Client: Which surface of the target does the binder cover?

Consultant: The target is a four helix bundle protein from Bacteroidota. The binder, a 76-residue minibinder, covers its N-terminal segment, a central loop and one face of its C-terminal helix. Structures and outcomes here are all computed, and no affinity is measured.

Client: The target sequence is: MQNFKELHIWQESMELVKEIYIITSAYPEAEKFGLVQQMRRAAVSIPSNIAEGAGRNSLLEFKRFLTISISSSNELETQLGISEMMDFIEEDVSKELQHKINILRKRVYSFIKAIDHSTNTISKT

The starting binder is: MTLEELKEERKEERIRPLFEDLEWLFRMIRRQRAAAGGGSGDDEEEEEEEYYKEIKREVLEDLEEDDEEEEEEEEQ

Co-folded model of the target and the binder:
């Protein structure tokens, strides 16, 4: 049995969730049910969908969940940019987290490419 | 140990998690093919190994670009 907890993309996305919870704890109280809630939801979605996809018996389902993780990473990156514009976080913190998201996204894309190659039918003669 | 050897060692430490994850994925792919009644494995394994090498090459090229950008940022 393969264990999704062995995946580095899962482990690193879990660390990203922790970092998002830490930085959003310092946001203004007015954002508790606004940007804070949205960012935490987007962050948690990344490892959650990696794990869900890994548990499926279908490569197409795995790809579907990985695509959701990528979409959530794009949402989170946007929310980090908004946080920086509002001065809720410093520029260097925002850039570091965006870099981690970019690395994670590239790794998830490598999975999708490998699945696509594997599911493409190679002509037999 | 030379500077080039240190750079290669740091590069390998950065790429190892990526390749371990890809190996995890290829094990899942093989298991899915076996469950679907996949037949002969020899030709399919050879094609998967060639594709795996191609993905590794692309990942290594991306890491080389990222390393160059990081070095420039640290110098500035």
């Amino acid at each position: 049995m393969q264990n999704f907890k062995e995946l580095h993309i899962w482990q690193e996305s879990m660390e990203l969730v922790k970092e998002i919870y830490i930085i959003t704890s310092a946001y203004p109280e007015a954002e508790k049910f606004g940007l804070v809630q949205q960012m935490r939801r987007a962050a948690v979605s990344i490892p959650s969908n990696i794990a869900e996809g890994a548990g499926r018996n279908s490569l197409l389902e795995f790809k579907r969940f990985l695509t959701i993780s990528i979409s959530s990473s794009n949402e989170l990156e946007t929310q980090l940019g908004i946080s920086e514009m509002m001065d809720f976080i410093e520029e260097d913190v925002s850039k570091e987290l965006q870099h981690k998201i970019n690395i994670l996204r590239k790794r998830v894309y490598s999975f999708i490419k490998a699945i696509d190659h594997s599911t493409n039918t190679i002509s037999k003669t | 140990m030379t500077l080039e050897e240190l750079k290669e060692e740091r590069k390998e430490e950065r790429i190892r998690p990526l390749f371990e994850d890809l190996e995890w994925l290829f094990r899942m792919i093989r298991r899915q093919r076996a469950a679907a009644g996949g037949g002969s494995g020899d030709d399919e394994e050879e094609e998967e190994e060639e594709y795996y090498k191609e993905i590794k090459r692309e990942v290594l090229e991306d890491l080389e670009e990222d390393d160059e950008e990081e070095e420039e940022e640290e110098e500035q």

Each trial alters the incumbent, the best binder so far. Do isoleucine 29 to asparagine and arginine 31 to leucine compromise predicted binding?

Consultant: Yes, they compromise it. In the binder's first helix, Ile29 rests against target Leu59 and Ser118, which asparagine hardly reaches. Leu31 still touches target Gln2 but cannot make arginine's hydrogen bond to it. Either loss could be responsible.

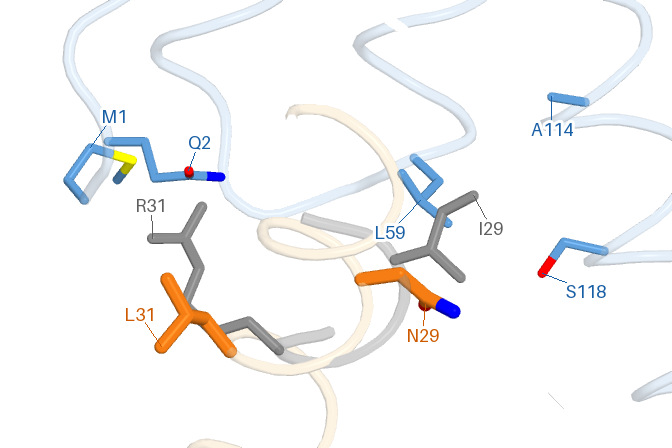
Isoleucine 29 to asparagine and arginine 31 to leucine near target Gln2, Leu59 and Ser118, with old side chains gray, new ones orange and target residues blue. Throughout, dashed lines are the polar contacts of just the one model drawn; the text counts only contacts that most of the models share.

Client: Are aspartate 21 to tyrosine and phenylalanine 26 to tryptophan predicted to strengthen or weaken binding?

Consultant: To weaken it greatly, leaving no reliable pose. Binder Asp21 hydrogen-bonds to the backbone of target His8 and Ile9, beside Leu7 and Phe111, while binder Phe26 only grazes target Ala114. A bulky ring probably cannot replace that compact carboxylate, though tryptophan may contribute.

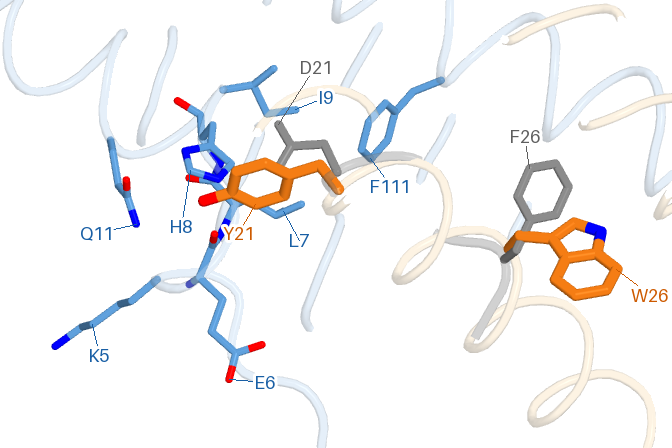
Aspartate 21 to tyrosine and phenylalanine 26 to tryptophan, overlaid on the earlier pose near target Leu7, His8, Ile9 and Phe111.

Client: With aspartate 21 to serine and isoleucine 29 to aspartate, does predicted binding retain, exceed or fall short of the incumbent's level?

Consultant: It falls far short, with no dependable placement. Serine is shorter than aspartate and uncharged, so it may miss the target backbone. Binder Asp29 would also bring a charge beside the nonpolar target Leu59.

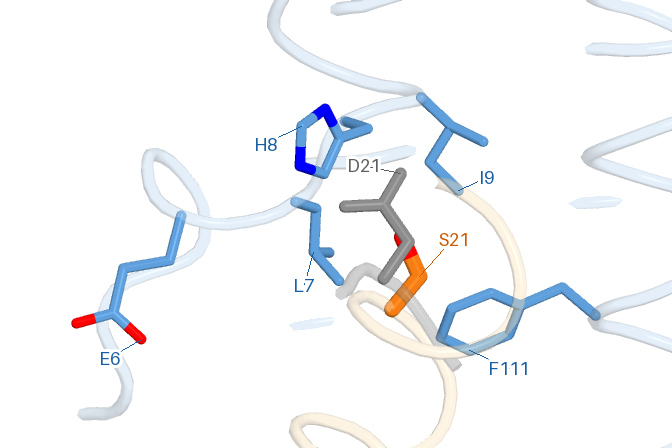
Aspartate 21 to serine near target Leu7, His8, Ile9 and Phe111.

Client: Do aspartate 21 to arginine and methionine 28 to phenylalanine compromise binding in the model?

Consultant: Yes, severely, and the pose is uncertain. Arginine reverses the charge that seems suited to the target's backbone NH groups. Phenylalanine replaces a flexible side chain fitted against target Leu59 and Phe62 with a rigid ring. Binder Asp21 is the common thread in these losses, but none isolates it.

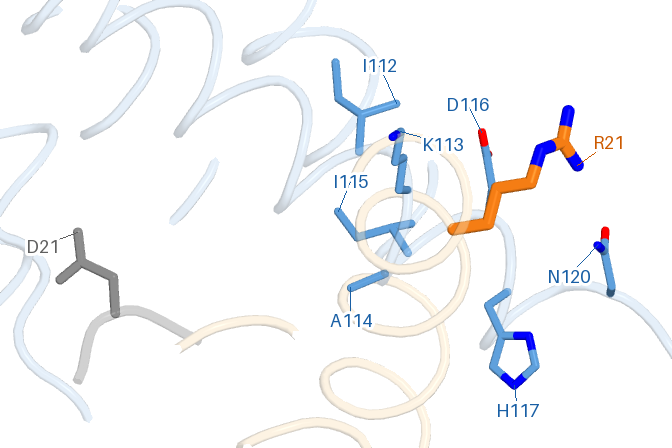
Aspartate 21 to arginine, overlaid on the earlier pose, with target Lys113, Ala114, Ile115 and His117.

Client: Should proline 17 to alanine and glutamine 32 to leucine strengthen or weaken binding?

Consultant: They are predicted to strengthen it, and this becomes the incumbent. Binder Ala17 touches target His8 as proline does, and generally suits a helix better. Binder Leu32 gives up glutamine's hydrogen bond to the target Asn57 backbone but lies along Asn57, Ser58 and Leu59. Nonpolar cover of that loop, a steadier helix, or both may explain the gain.

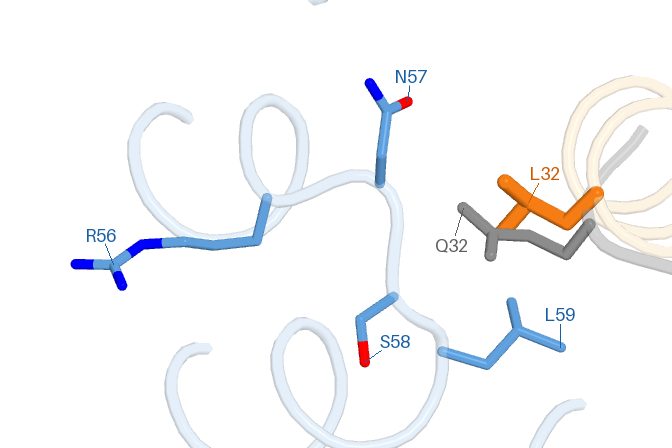
Glutamine 32 to leucine beside target Asn57, Ser58 and Leu59.

Client: Does isoleucine 29 to valine retain, exceed or fall short of the incumbent's predicted binding?

Consultant: It retains it. Valine is a carbon smaller yet still meets target Leu59 and Ser118, so the extra carbon appears dispensable. A tie leaves the incumbent in place.

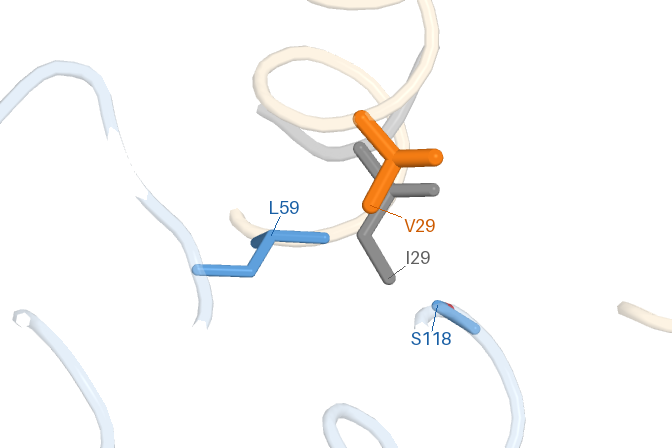
Isoleucine 29 to valine beside target Leu59 and Ser118.

Client: Does tryptophan 24 to valine compromise predicted binding?

Consultant: Yes. Binder Trp24 spans target Gln2, Asn3, Leu7, Ala54 and Phe62, hydrogen-bonding to the Asn3 backbone and, through its own backbone, to Gln2. Valine reaches only target Met1 and Leu7. This substitution is made alone, so the broad ring and its NH donor appear to matter.

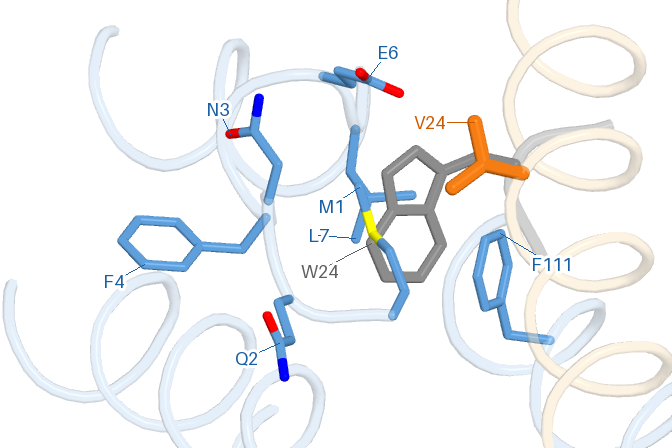
Tryptophan 24 to valine near target Met1, Gln2, Asn3 and Leu7.

Client: Is alanine 17 to leucine expected to strengthen or weaken binding?

Consultant: Neither; predicted binding stays about the same. Both side chains touch target His8, and the larger one finds no new partner. Alanine stays.

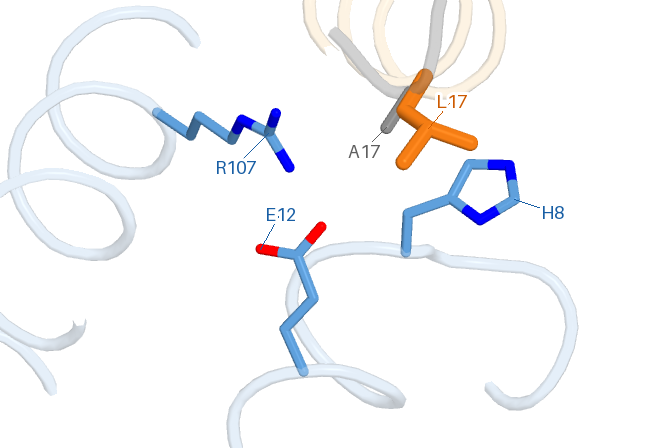
Alanine 17 to leucine near target His8, Glu12 and Arg107.

Client: How do glutamate 20 to glutamine and tyrosine 51 to valine compare with the incumbent?

Consultant: They retain its predicted binding and are not adopted. Binder Gln20 keeps the hydrogen bond to target His8 without a charge. In the binder's second helix, Val51 keeps tyrosine's contact with target His117 but loses Ala114. Neither the acid nor the ring looks essential.

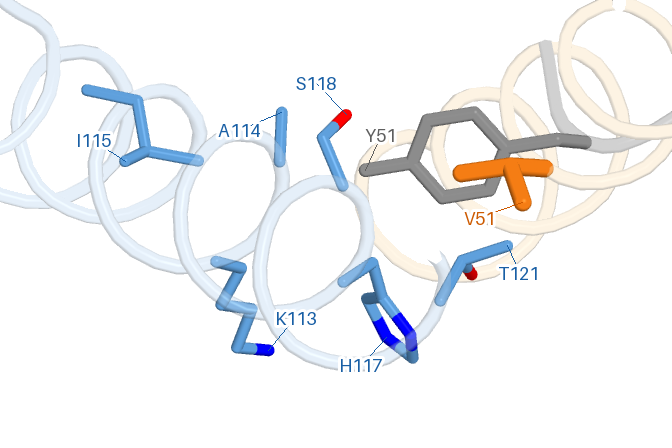
Tyrosine 51 to valine near target Ala114 and His117.

Client: Do leucine 25 to lysine and leucine 32 to arginine compromise modelled binding?

Consultant: Yes, drastically, and no credible pose emerges. Binder Leu25 sits among target Phe62, Phe111 and Ile115, where burying a lysine charge should be costly. Arginine also replaces the leucine along target Asn57 to Leu59, so the blame may be shared.

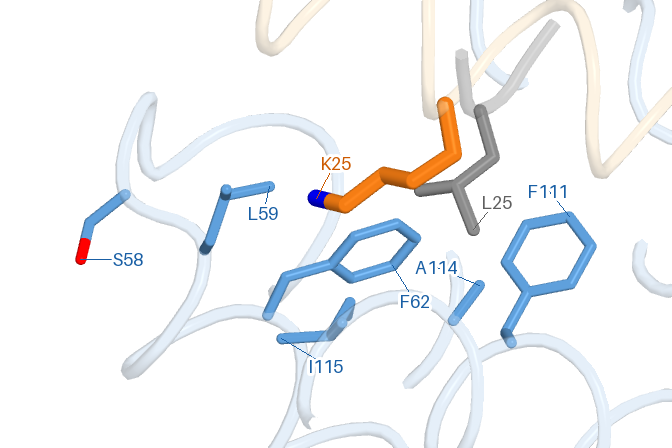
Leucine 25 to lysine, overlaid on the earlier pose near target Phe62, Phe111 and Ile115.

Client: Are leucine 18 to valine and isoleucine 29 to phenylalanine predicted to strengthen or weaken binding?

Consultant: Neither, so the incumbent stands. Binder Val18 contacts target Arg107, which leucine only brushes. Binder Phe29 keeps target Leu59 and Ser118 and adds Ile115. This position seems to accept nonpolar side chains of quite different sizes.

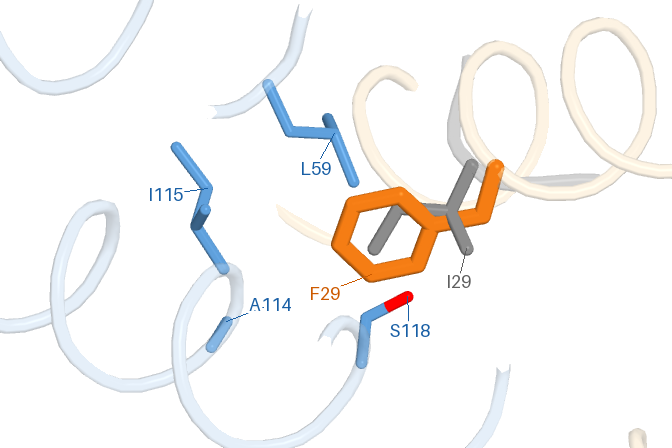
Isoleucine 29 to phenylalanine near target Leu59, Ile115 and Ser118.

Client: Does isoleucine 15 to lysine retain, exceed or fall short of the incumbent's predicted binding?

Consultant: It exceeds it and becomes the incumbent. Neither residue at this first-helix position touches the target consistently, so contacts do not explain the gain. Lysine might simply suit the acid-rich binder better.

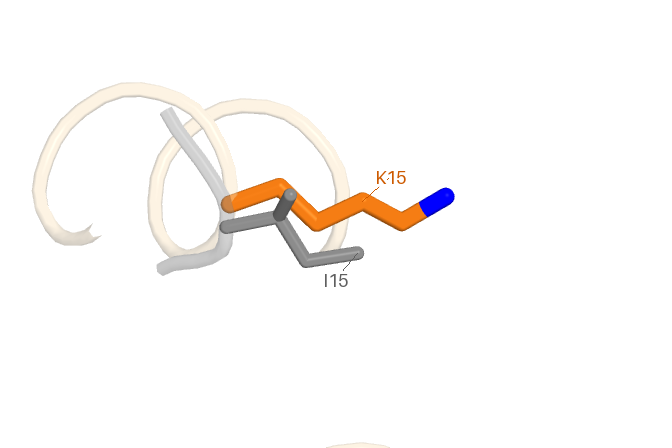
Isoleucine 15 to lysine, with no target residue close enough to draw.

Client: Do leucine 22 to alanine and glutamate 48 to asparagine compromise predicted binding?

Consultant: Yes. Binder Ala22 loses leucine's contact with target Phe111, and binder Asn48 loses a marginal one with target Ser118. The Phe111 contact also disappears in variants that tie, so the cause may lie elsewhere, perhaps in the binder's own packing.

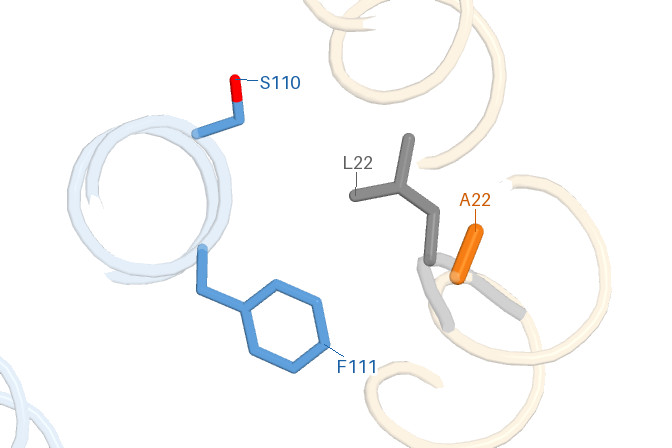
Leucine 22 to alanine near target Ser110 and Phe111.

Client: Should glutamate 20 to leucine and tryptophan 24 to leucine strengthen or weaken binding?

Consultant: They are predicted to weaken it. Binder Leu20 touches target His8 without hydrogen-bonding. Binder Leu24 meets target Met1, Glu6 and Leu7 but loses Phe62 and the hydrogen bonds to Gln2 and Asn3. Binder Arg27 also loses its salt bridge to target Glu6. Given the valine result, removing tryptophan is the likelier cause.

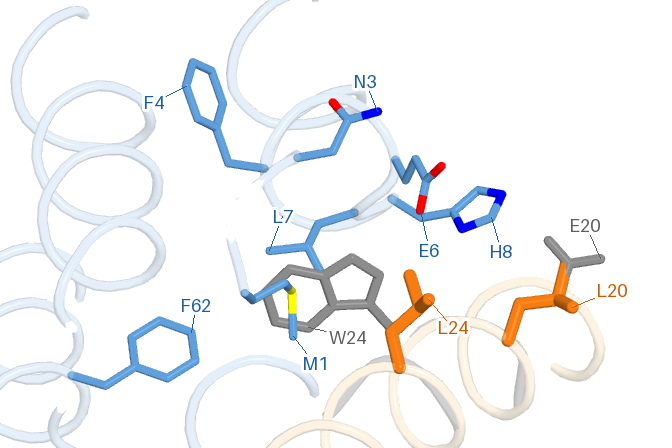
Tryptophan 24 to leucine and glutamate 20 to leucine near target Asn3, Leu7, His8 and Phe62.

Client: Where do glutamate 20 to lysine and glutamate 73 to leucine stand against the incumbent?

Consultant: They exceed its predicted binding and are carried forward. Binder Lys20 leans against target His8, whose hydrogen bond now comes from binder Asp21 instead of Glu20. In the second helix, Leu73 reaches target His99, where glutamate has no lasting contact. That added nonpolar contact may help, but neither substitution can take sole credit.

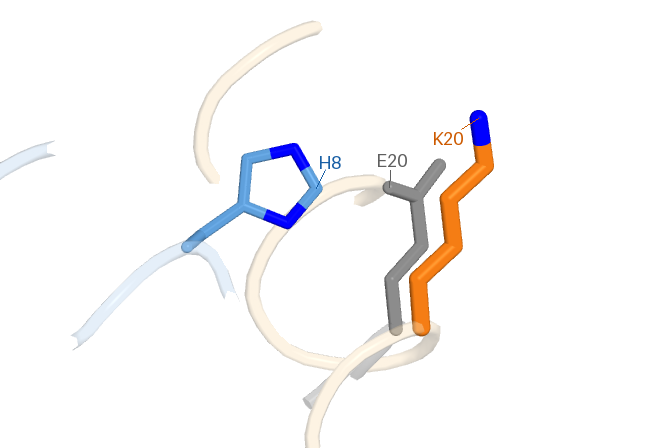
Glutamate 20 to lysine beside target His8.

Client: Do leucine 18 to alanine and tyrosine 51 to arginine compromise predicted binding?

Consultant: No, they improve it and are kept. Binder Ala18 largely withdraws from target Arg107. Binder Arg51 stays against target His117, gives up Ala114 and a hydrogen bond to the Lys113 backbone, and hydrogen-bonds to Thr121. Binder Arg33 also gains a bond to the target Ser118 backbone. Arginine's long polar reach plausibly helps, though alanine's share is unknown.

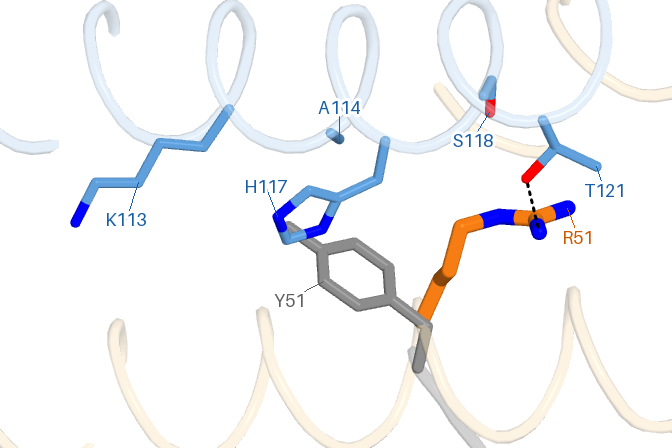
Tyrosine 51 to arginine near target Lys113, Ala114, His117 and Thr121.

Client: Which design is best overall?

Consultant: That last one, predicted to bind far better than the start, with a confidently modelled interface. It carries Lys15, Ala17, Ala18, Lys20, Leu32, Arg51 and Leu73.

Its sequence is: MTLEELKEERKEERKRAAFKDLEWLFRMIRRLRAAAGGGSGDDEEEEEEERYKEIKREVLEDLEEDDEEEEELEEQ

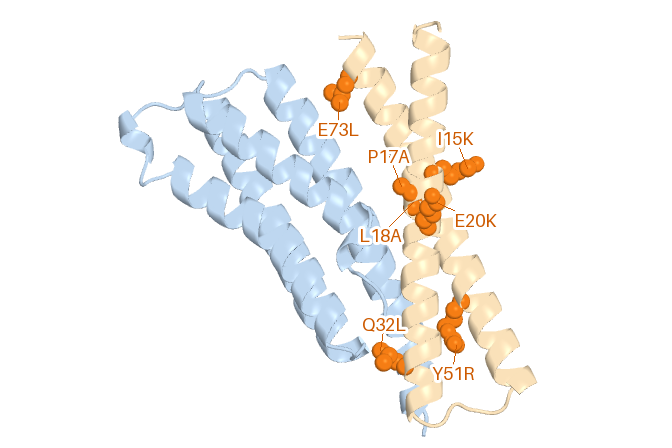
The final complex, with the target pale blue, the binder pale orange and side chains that differ from the start as orange spheres.

Client: What does this target want from a binder?

Consultant: The predictions favor a first helix with tryptophan at 24, bridging the target's N-terminus and Phe62, and aspartate at 21, facing the backbone of target His8 and Ile9. The tryptophan has the firmer evidence. Nonpolar binder residues at 25, 28, 29 and 32 cover the patch around target Leu59, Phe62, Phe111 and Ile115, with latitude in size at 29.

Toward the edges, the favored design has Lys20 against target His8, Arg51 reaching target Thr121, and Leu73 against target His99. Binder Glu58, Asp62, Glu65 and Asp66 form salt bridges along target Lys106, Arg107 and Lys113, although no trial tests them.

The predictions argue against replacing Trp24 with smaller aliphatic residues. More tentatively, since these changes come in pairs, they argue against replacing Asp21, trimming Leu22, or putting charged or small polar side chains on the nonpolar patch.